Edits to a minibinder against SpoVG

The starting design was a helical minibinder of 94 residues, modelled against the strands and loops of the putative bacterial septation protein SpoVG. All structures and binding effects described here were predicted by computation, and none was measured.

Target sequence: MQVTEVRIRKVGQDGSKMKAVCSVTFDNVFVVHDIKVVEGERGLFVAMPSRRTPAGEFRDIAHPITSDARQTIQEAILKAYQEME

Starting binder sequence: SRDRRLIARMYRELKREINKMFRAGREGGSHEEYDRILEQFVSVVGKYQREIGKFKDTREAIRALRRILREAEAEGVLPSAFRFALEDFIDMLN

A model of the two together, with the target as the first chain:
Amino acid sequence: MQVTEVRIRKVGQDGSKMKAVCSVTFDNVFVVHDIKVVEGERGLFVAMPSRRTPAGEFRDIAHPITSDARQTIQEAILKAYQEME
Amino acid sequence: SRDRRLIARMYRELKREINKMFRAGREGGSHEEYDRILEQFVSVVGKYQREIGKFKDTREAIRALRRILREAEAEGVLPSAFRFALEDFIDMLN
């Protein structure tokens, strides 16, 4: 599994910790939208998209299920974010 | 001890934010509200990473973080952003 494209835009007002929203394309064939970049004390944090279900829970609609997949996604997004500066 | 009081404060503050997220879901909260709670949760994790990262013995802090995970997942579905932040904190302390 490779990240083949990241499209990213800065968001939020002054003082907001929500810094960017992006989409990630995998292997040129599959895209996940609404991934958030949040500023934490020890650096940037990547949050996978979630939705509120009819049962009243916020649930991920997409997320990595292995540490390697998580790392691949996170590194690609953070690299794209740093390149925007 | 001072270390135990700091760990107890961490436990309460992190659980409060998780419980706020669960309540927002039940009360029909918006996605903007979810994002704000997540922002605050990440900020609180960072605060305690600084304070507890200085400890010589982190075993009690790790147990508290694992307890937060277990209790949260017993109450409801914990989104990966919250779970990963806690797991990363545990990994930092190992």

The binder sat mainly on its second and fourth helices. Its V42, A81 and A85 gathered around target F45, while its M21, Y34 and P79 lay against target F58. Salt bridges joined binder D35, R50 and D88 to target K36, E41 and R70, respectively. Each candidate was compared with the baseline, the best design up to that point.

When F84Y was made in the fourth helix, predicted binding stayed put. The phenylalanine had rested on target P64 and R70. Tyrosine kept R70, reached target F45 and hydrogen-bonded to the P64 backbone, so the site seemed to accept a hydroxyl on the ring without rewarding it.

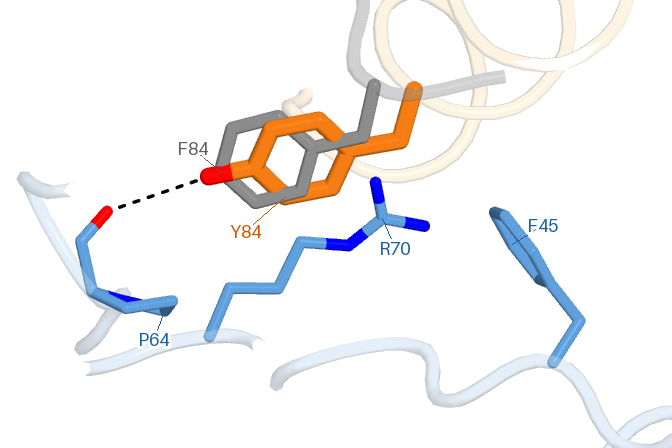
F84Y beside target F45, P64 and R70, with the old side chain gray, the new one orange and target residues blue. Dashes in these pictures mark polar contacts in a single prediction; only those that persist from model to model count as bonds in the text.

With V42T in the second helix, predicted affinity fell sharply. Threonine touched target F45 just as valine had. The two are similar in shape, so the likely cost was putting a hydroxyl in place of a methyl group against a nonpolar ring.

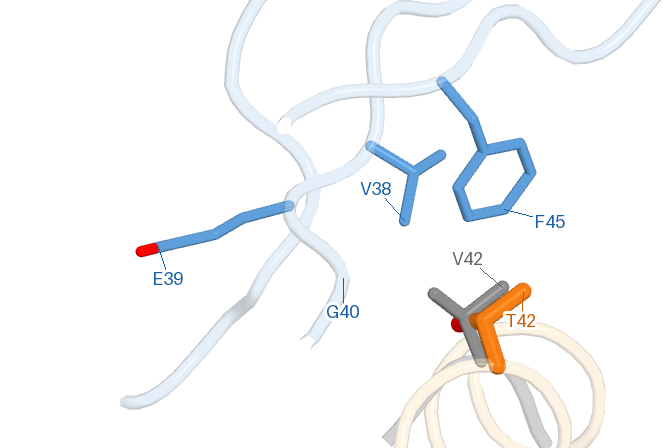
V42T with target V38, E39, G40 and F45.

The computed effect of G28Q/P79F/F84Y on binding was a large reduction. Binder G28, in a loop, had grazed target R52, and P79, in another loop, had lain against target F58. The candidate could not be placed reliably on the target. F84Y had been tolerated alone, which cast suspicion on the other edits or the combination.

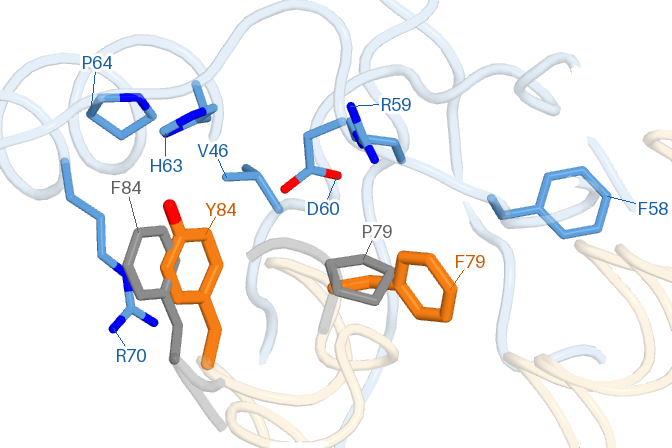
F84Y and P79F with nearby target residues, including F58, D60, P64 and R70.

S30A/V42W/F84Q came out as a heavy loser for predicted binding. Binder S30 had only brushed target F58 from its loop, but the other edits replaced the side chains on target F45 and on P64 and R70. No dependable binding arrangement emerged. Crowding by tryptophan and loss of the ring at 84 were both plausible causes.

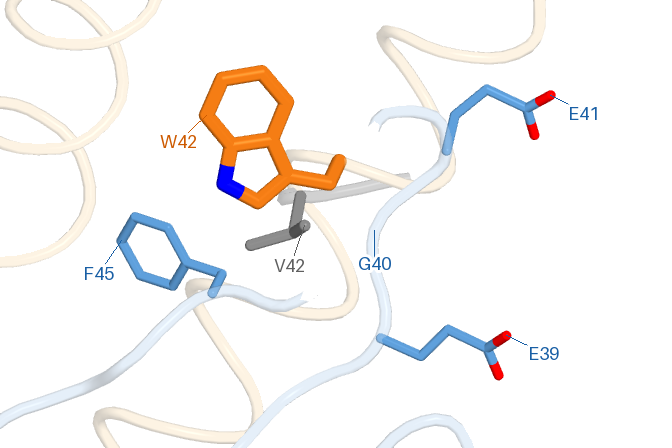
V42W laid onto the earlier design's pose, with target E39, G40, E41 and F45.

When Q49F was made in the second helix, modelled binding held level. Glutamine had hardly reached target R42, whereas phenylalanine settled against it. Binder V77 meanwhile lost touch with target E57, and the new contact brought no net gain.

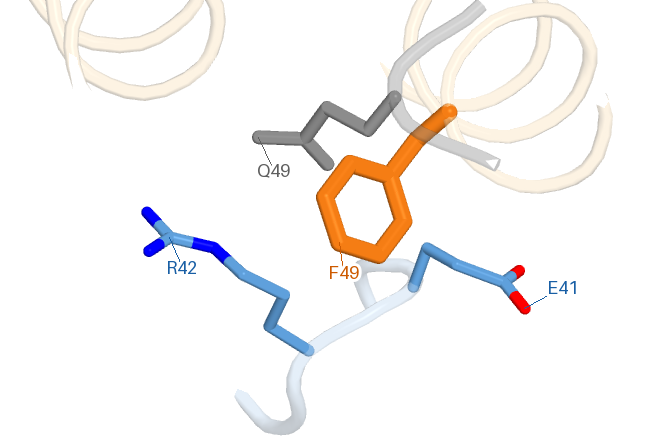
Q49F with target E41 and R42.

With F84T, predicted affinity slipped. Threonine touched target F45 but gave up P64 and R70. Since tyrosine had been tolerated here, the position probably needed a large ring to reach the proline and the long arginine side chain.

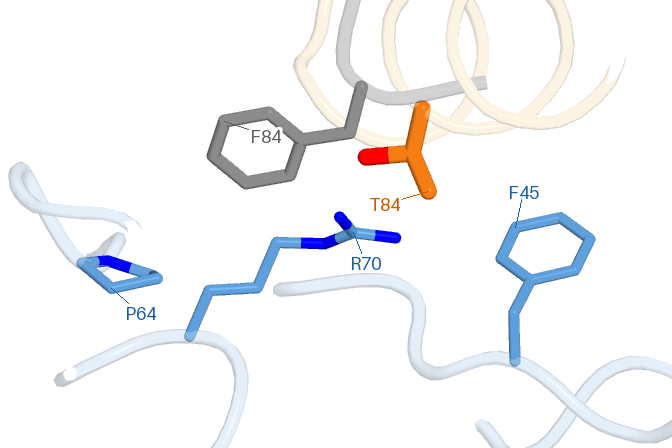
F84T with target F45, P64 and R70.

The predicted effect of H31Y, at the start of the second helix, was a reduction in binding. Histidine had lain against target S50 and R51 and hydrogen-bonded to the S50 backbone. Tyrosine left S50, touched R51, R52 and F58, and bonded to the R52 backbone instead. The larger ring may have fitted less comfortably despite its wider reach.

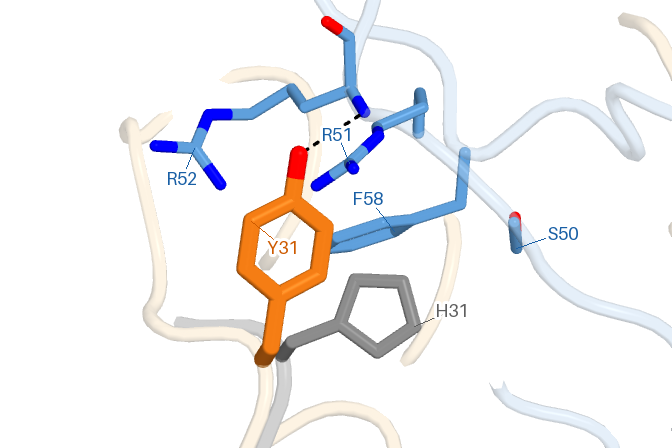
H31Y with target S50, R51, R52 and F58.

M92K, in the fourth helix, proved a big loser for computed binding. Methionine had packed against target R42, which lysine scarcely touched, plausibly because the two positive charges repelled. Elsewhere, binder E39 lost its hydrogen bond to target S16, and binder R50 and V77 lost their packing against target E41 and E57.

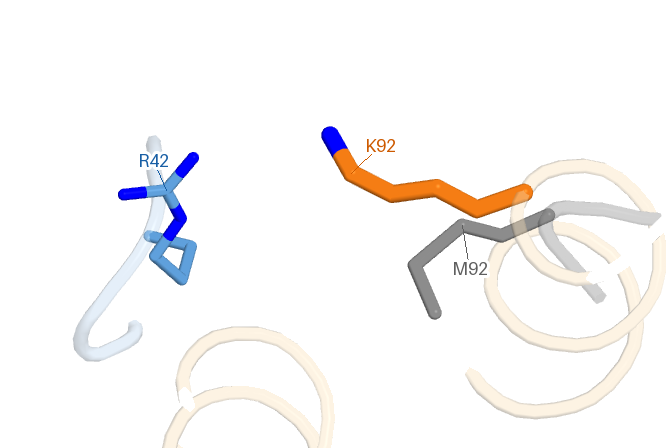
M92K with target R42.

When G28Y was made, predicted binding went down. Tyrosine turned the loop's faint touch on target R52 into real packing, so that contact did not explain the loss. Glycine permits backbone angles that other residues resist, and the loop may have depended on them.

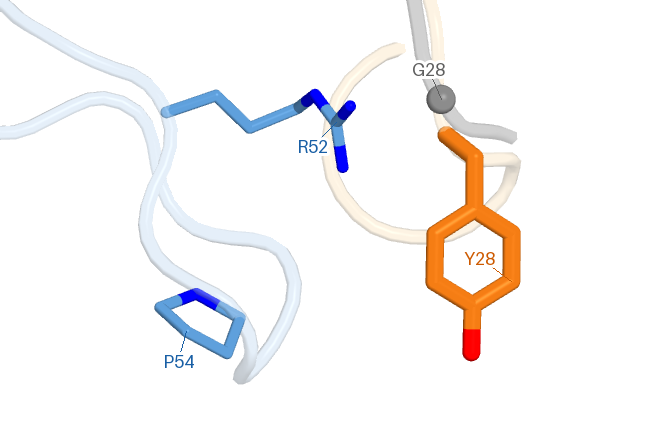
G28Y with target R52 and P54.

With G28K, modelled affinity dropped. Lysine also lay along target R52, bringing like charges together. Because uncharged tyrosine had lost ground too, removal of the glycine was the simpler explanation.

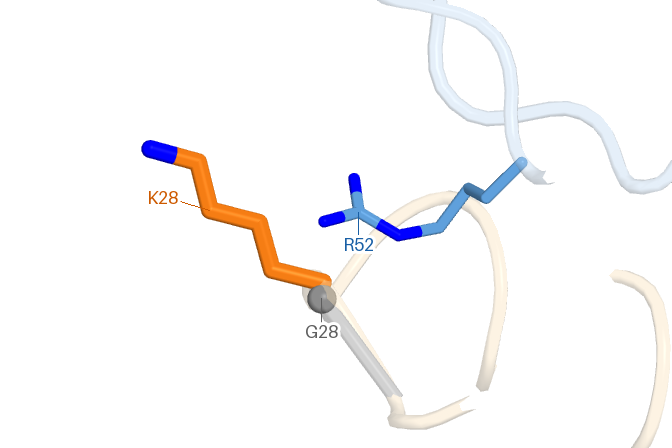
G28K with target R52.

The predicted effect of V77P, in the loop before the fourth helix, was an improvement in binding, and this candidate became the baseline. Proline touched target E57 and R59 just as valine had, and may have helped by stiffening the loop in its bound shape. Binder H31 stopped packing on target S50, but that had also happened in neutral and weaker candidates.

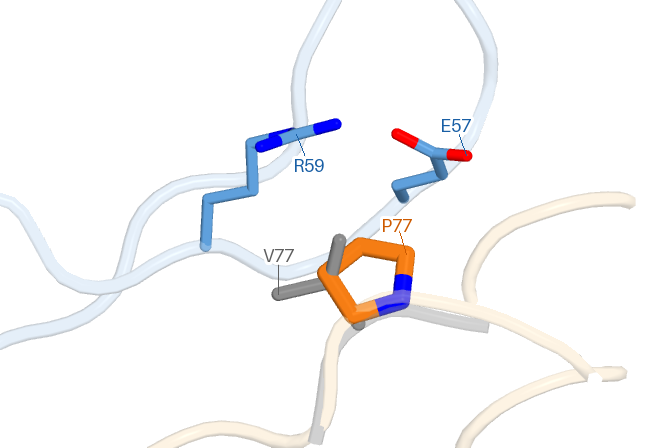
V77P with target E57 and R59.

G28Y/S30R/A85G came out as a loser for predicted binding. Tyrosine again met target R52, and arginine at 30 stayed as marginal to target F58 as serine had been. Glycine at 85 gave up most of alanine's contact with target F45, and binder E39 lost its bond to the target M18 backbone. G28Y had already hurt alone, so the other edits' share was unclear.

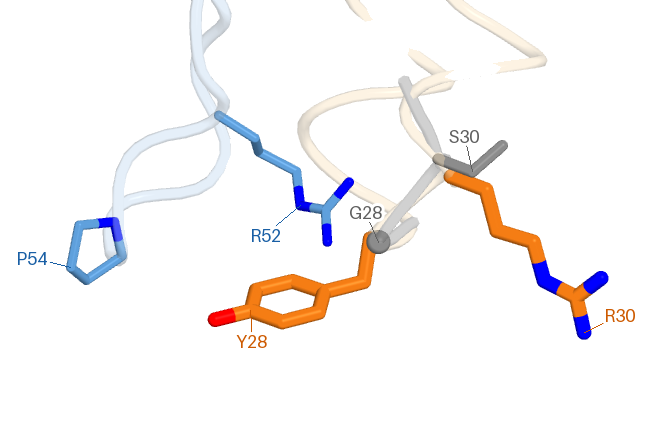
G28Y and S30R with target R52 and P54.

When A85L was made in the fourth helix, predicted binding went up, and the edit joined V77P in the baseline. Leucine faced target F45 as alanine had, probably covering the ring more fully. The interface also shifted: binder L38 met target M18 and binder V42 met target K17, while binder A81 left F45. Binder H31 and E39 lost their bonds to the backbone of target S50 and M18.

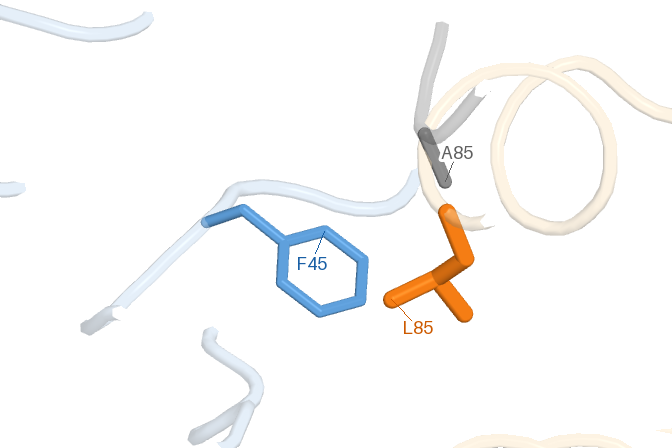
A85L with target F45.

With E60L in the third helix, computed affinity was preserved, and the baseline stood. Neither glutamate nor leucine made lasting contact with the target, which probably explained the indifference.

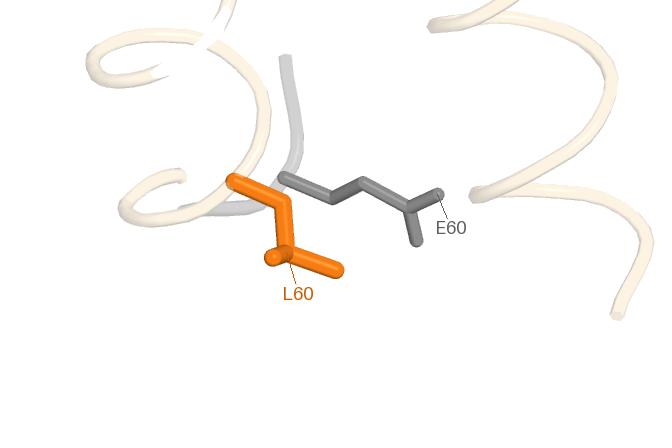
E60L, with no target residue close enough to be drawn.

The modelled effect of V42F on binding was a large reduction. In this baseline, valine touched target K17, V38 and F45. Phenylalanine kept V38 and F45, left K17 and pressed on target E39 and G40. Binder S80 and F84 gained contacts, but binder L38, Q49 and D88 lost packing against target M18, E41 and R42. The ring was probably too bulky, and together with V42T this suggested a site particular about both size and polarity.

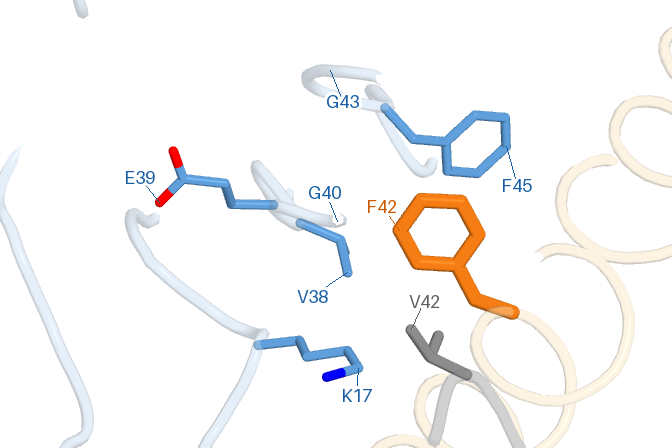
V42F with target K17, V38, E39, G40, G43 and F45.

E17V, in the first helix, came out neutral for predicted binding and was not carried forward. Neither side chain engaged the target steadily. Binder E39 and V42 lost packing against target M18 and V38 at no evident cost.

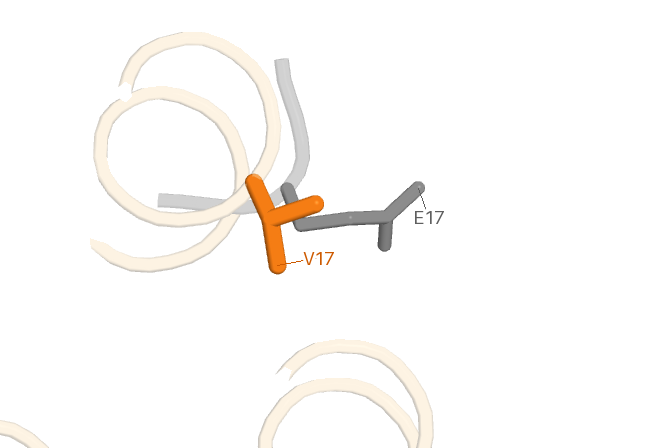
E17V, with no target residue near enough to be drawn.

When H31N/L38F/S80T was made, predicted binding rose, and all three edits entered the baseline. Asparagine at 31 exchanged histidine's packing on target R51 for light touches around S50 to R52 and F58. Phenylalanine at 38 reached target V38 and F45, where leucine had faced M18, and binder V42 left F45. Threonine at 80, in the fourth helix, kept serine's hydrogen bonds to target D60 and added packing against D60 and H63. Binder S43 also met target K17, and binder F84 regained target P64 and R70. Better nonpolar coverage may have helped, but no edit was tried alone, so none could be credited.

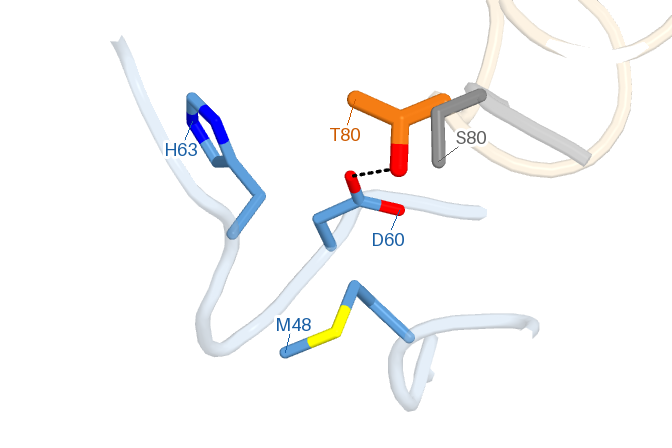
S80T with target M48, D60 and H63.

The best design overall carried H31N/L38F/V77P/S80T/A85L. It was predicted to bind far better than the start, and its interface was modelled with confidence.

Final binder sequence: SRDRRLIARMYRELKREINKMFRAGREGGSNEEYDRIFEQFVSVVGKYQREIGKFKDTREAIRALRRILREAEAEGPLPTAFRFLLEDFIDMLN

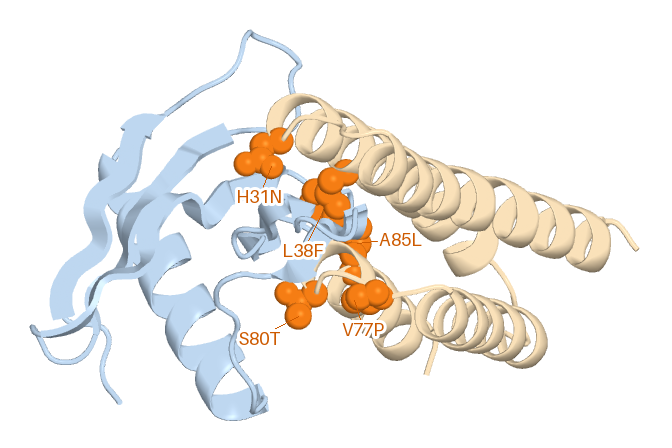
The whole final complex, with the target pale blue, the binder pale orange and side chains that differ from the start as orange spheres.

Taken together, the predictions favored a close nonpolar fit around target F45 and V38. On the binder, that meant leucine at 85, an aromatic ring at 84 and valine at 42, with phenylalanine at 38 as part of a favorable combination. They also favored proline at binder 77, glycine at 28 and methionine at 92, beside target R42. Threonine at binder 80 preserved the hydrogen bonds to target D60. Binder M21, Y34 and P79 against target F58, and the salt bridges from binder D35, R50 and D88, persisted in the final design, although none was tested alone.

The predictions argued against threonine or a bulky ring at binder 42, threonine at 84, tyrosine at 31, replacing the glycine at 28, and lysine at 92. Edits at binder 17 and 60, away from the interface, made little difference, and touching more of the target did not by itself improve predicted binding.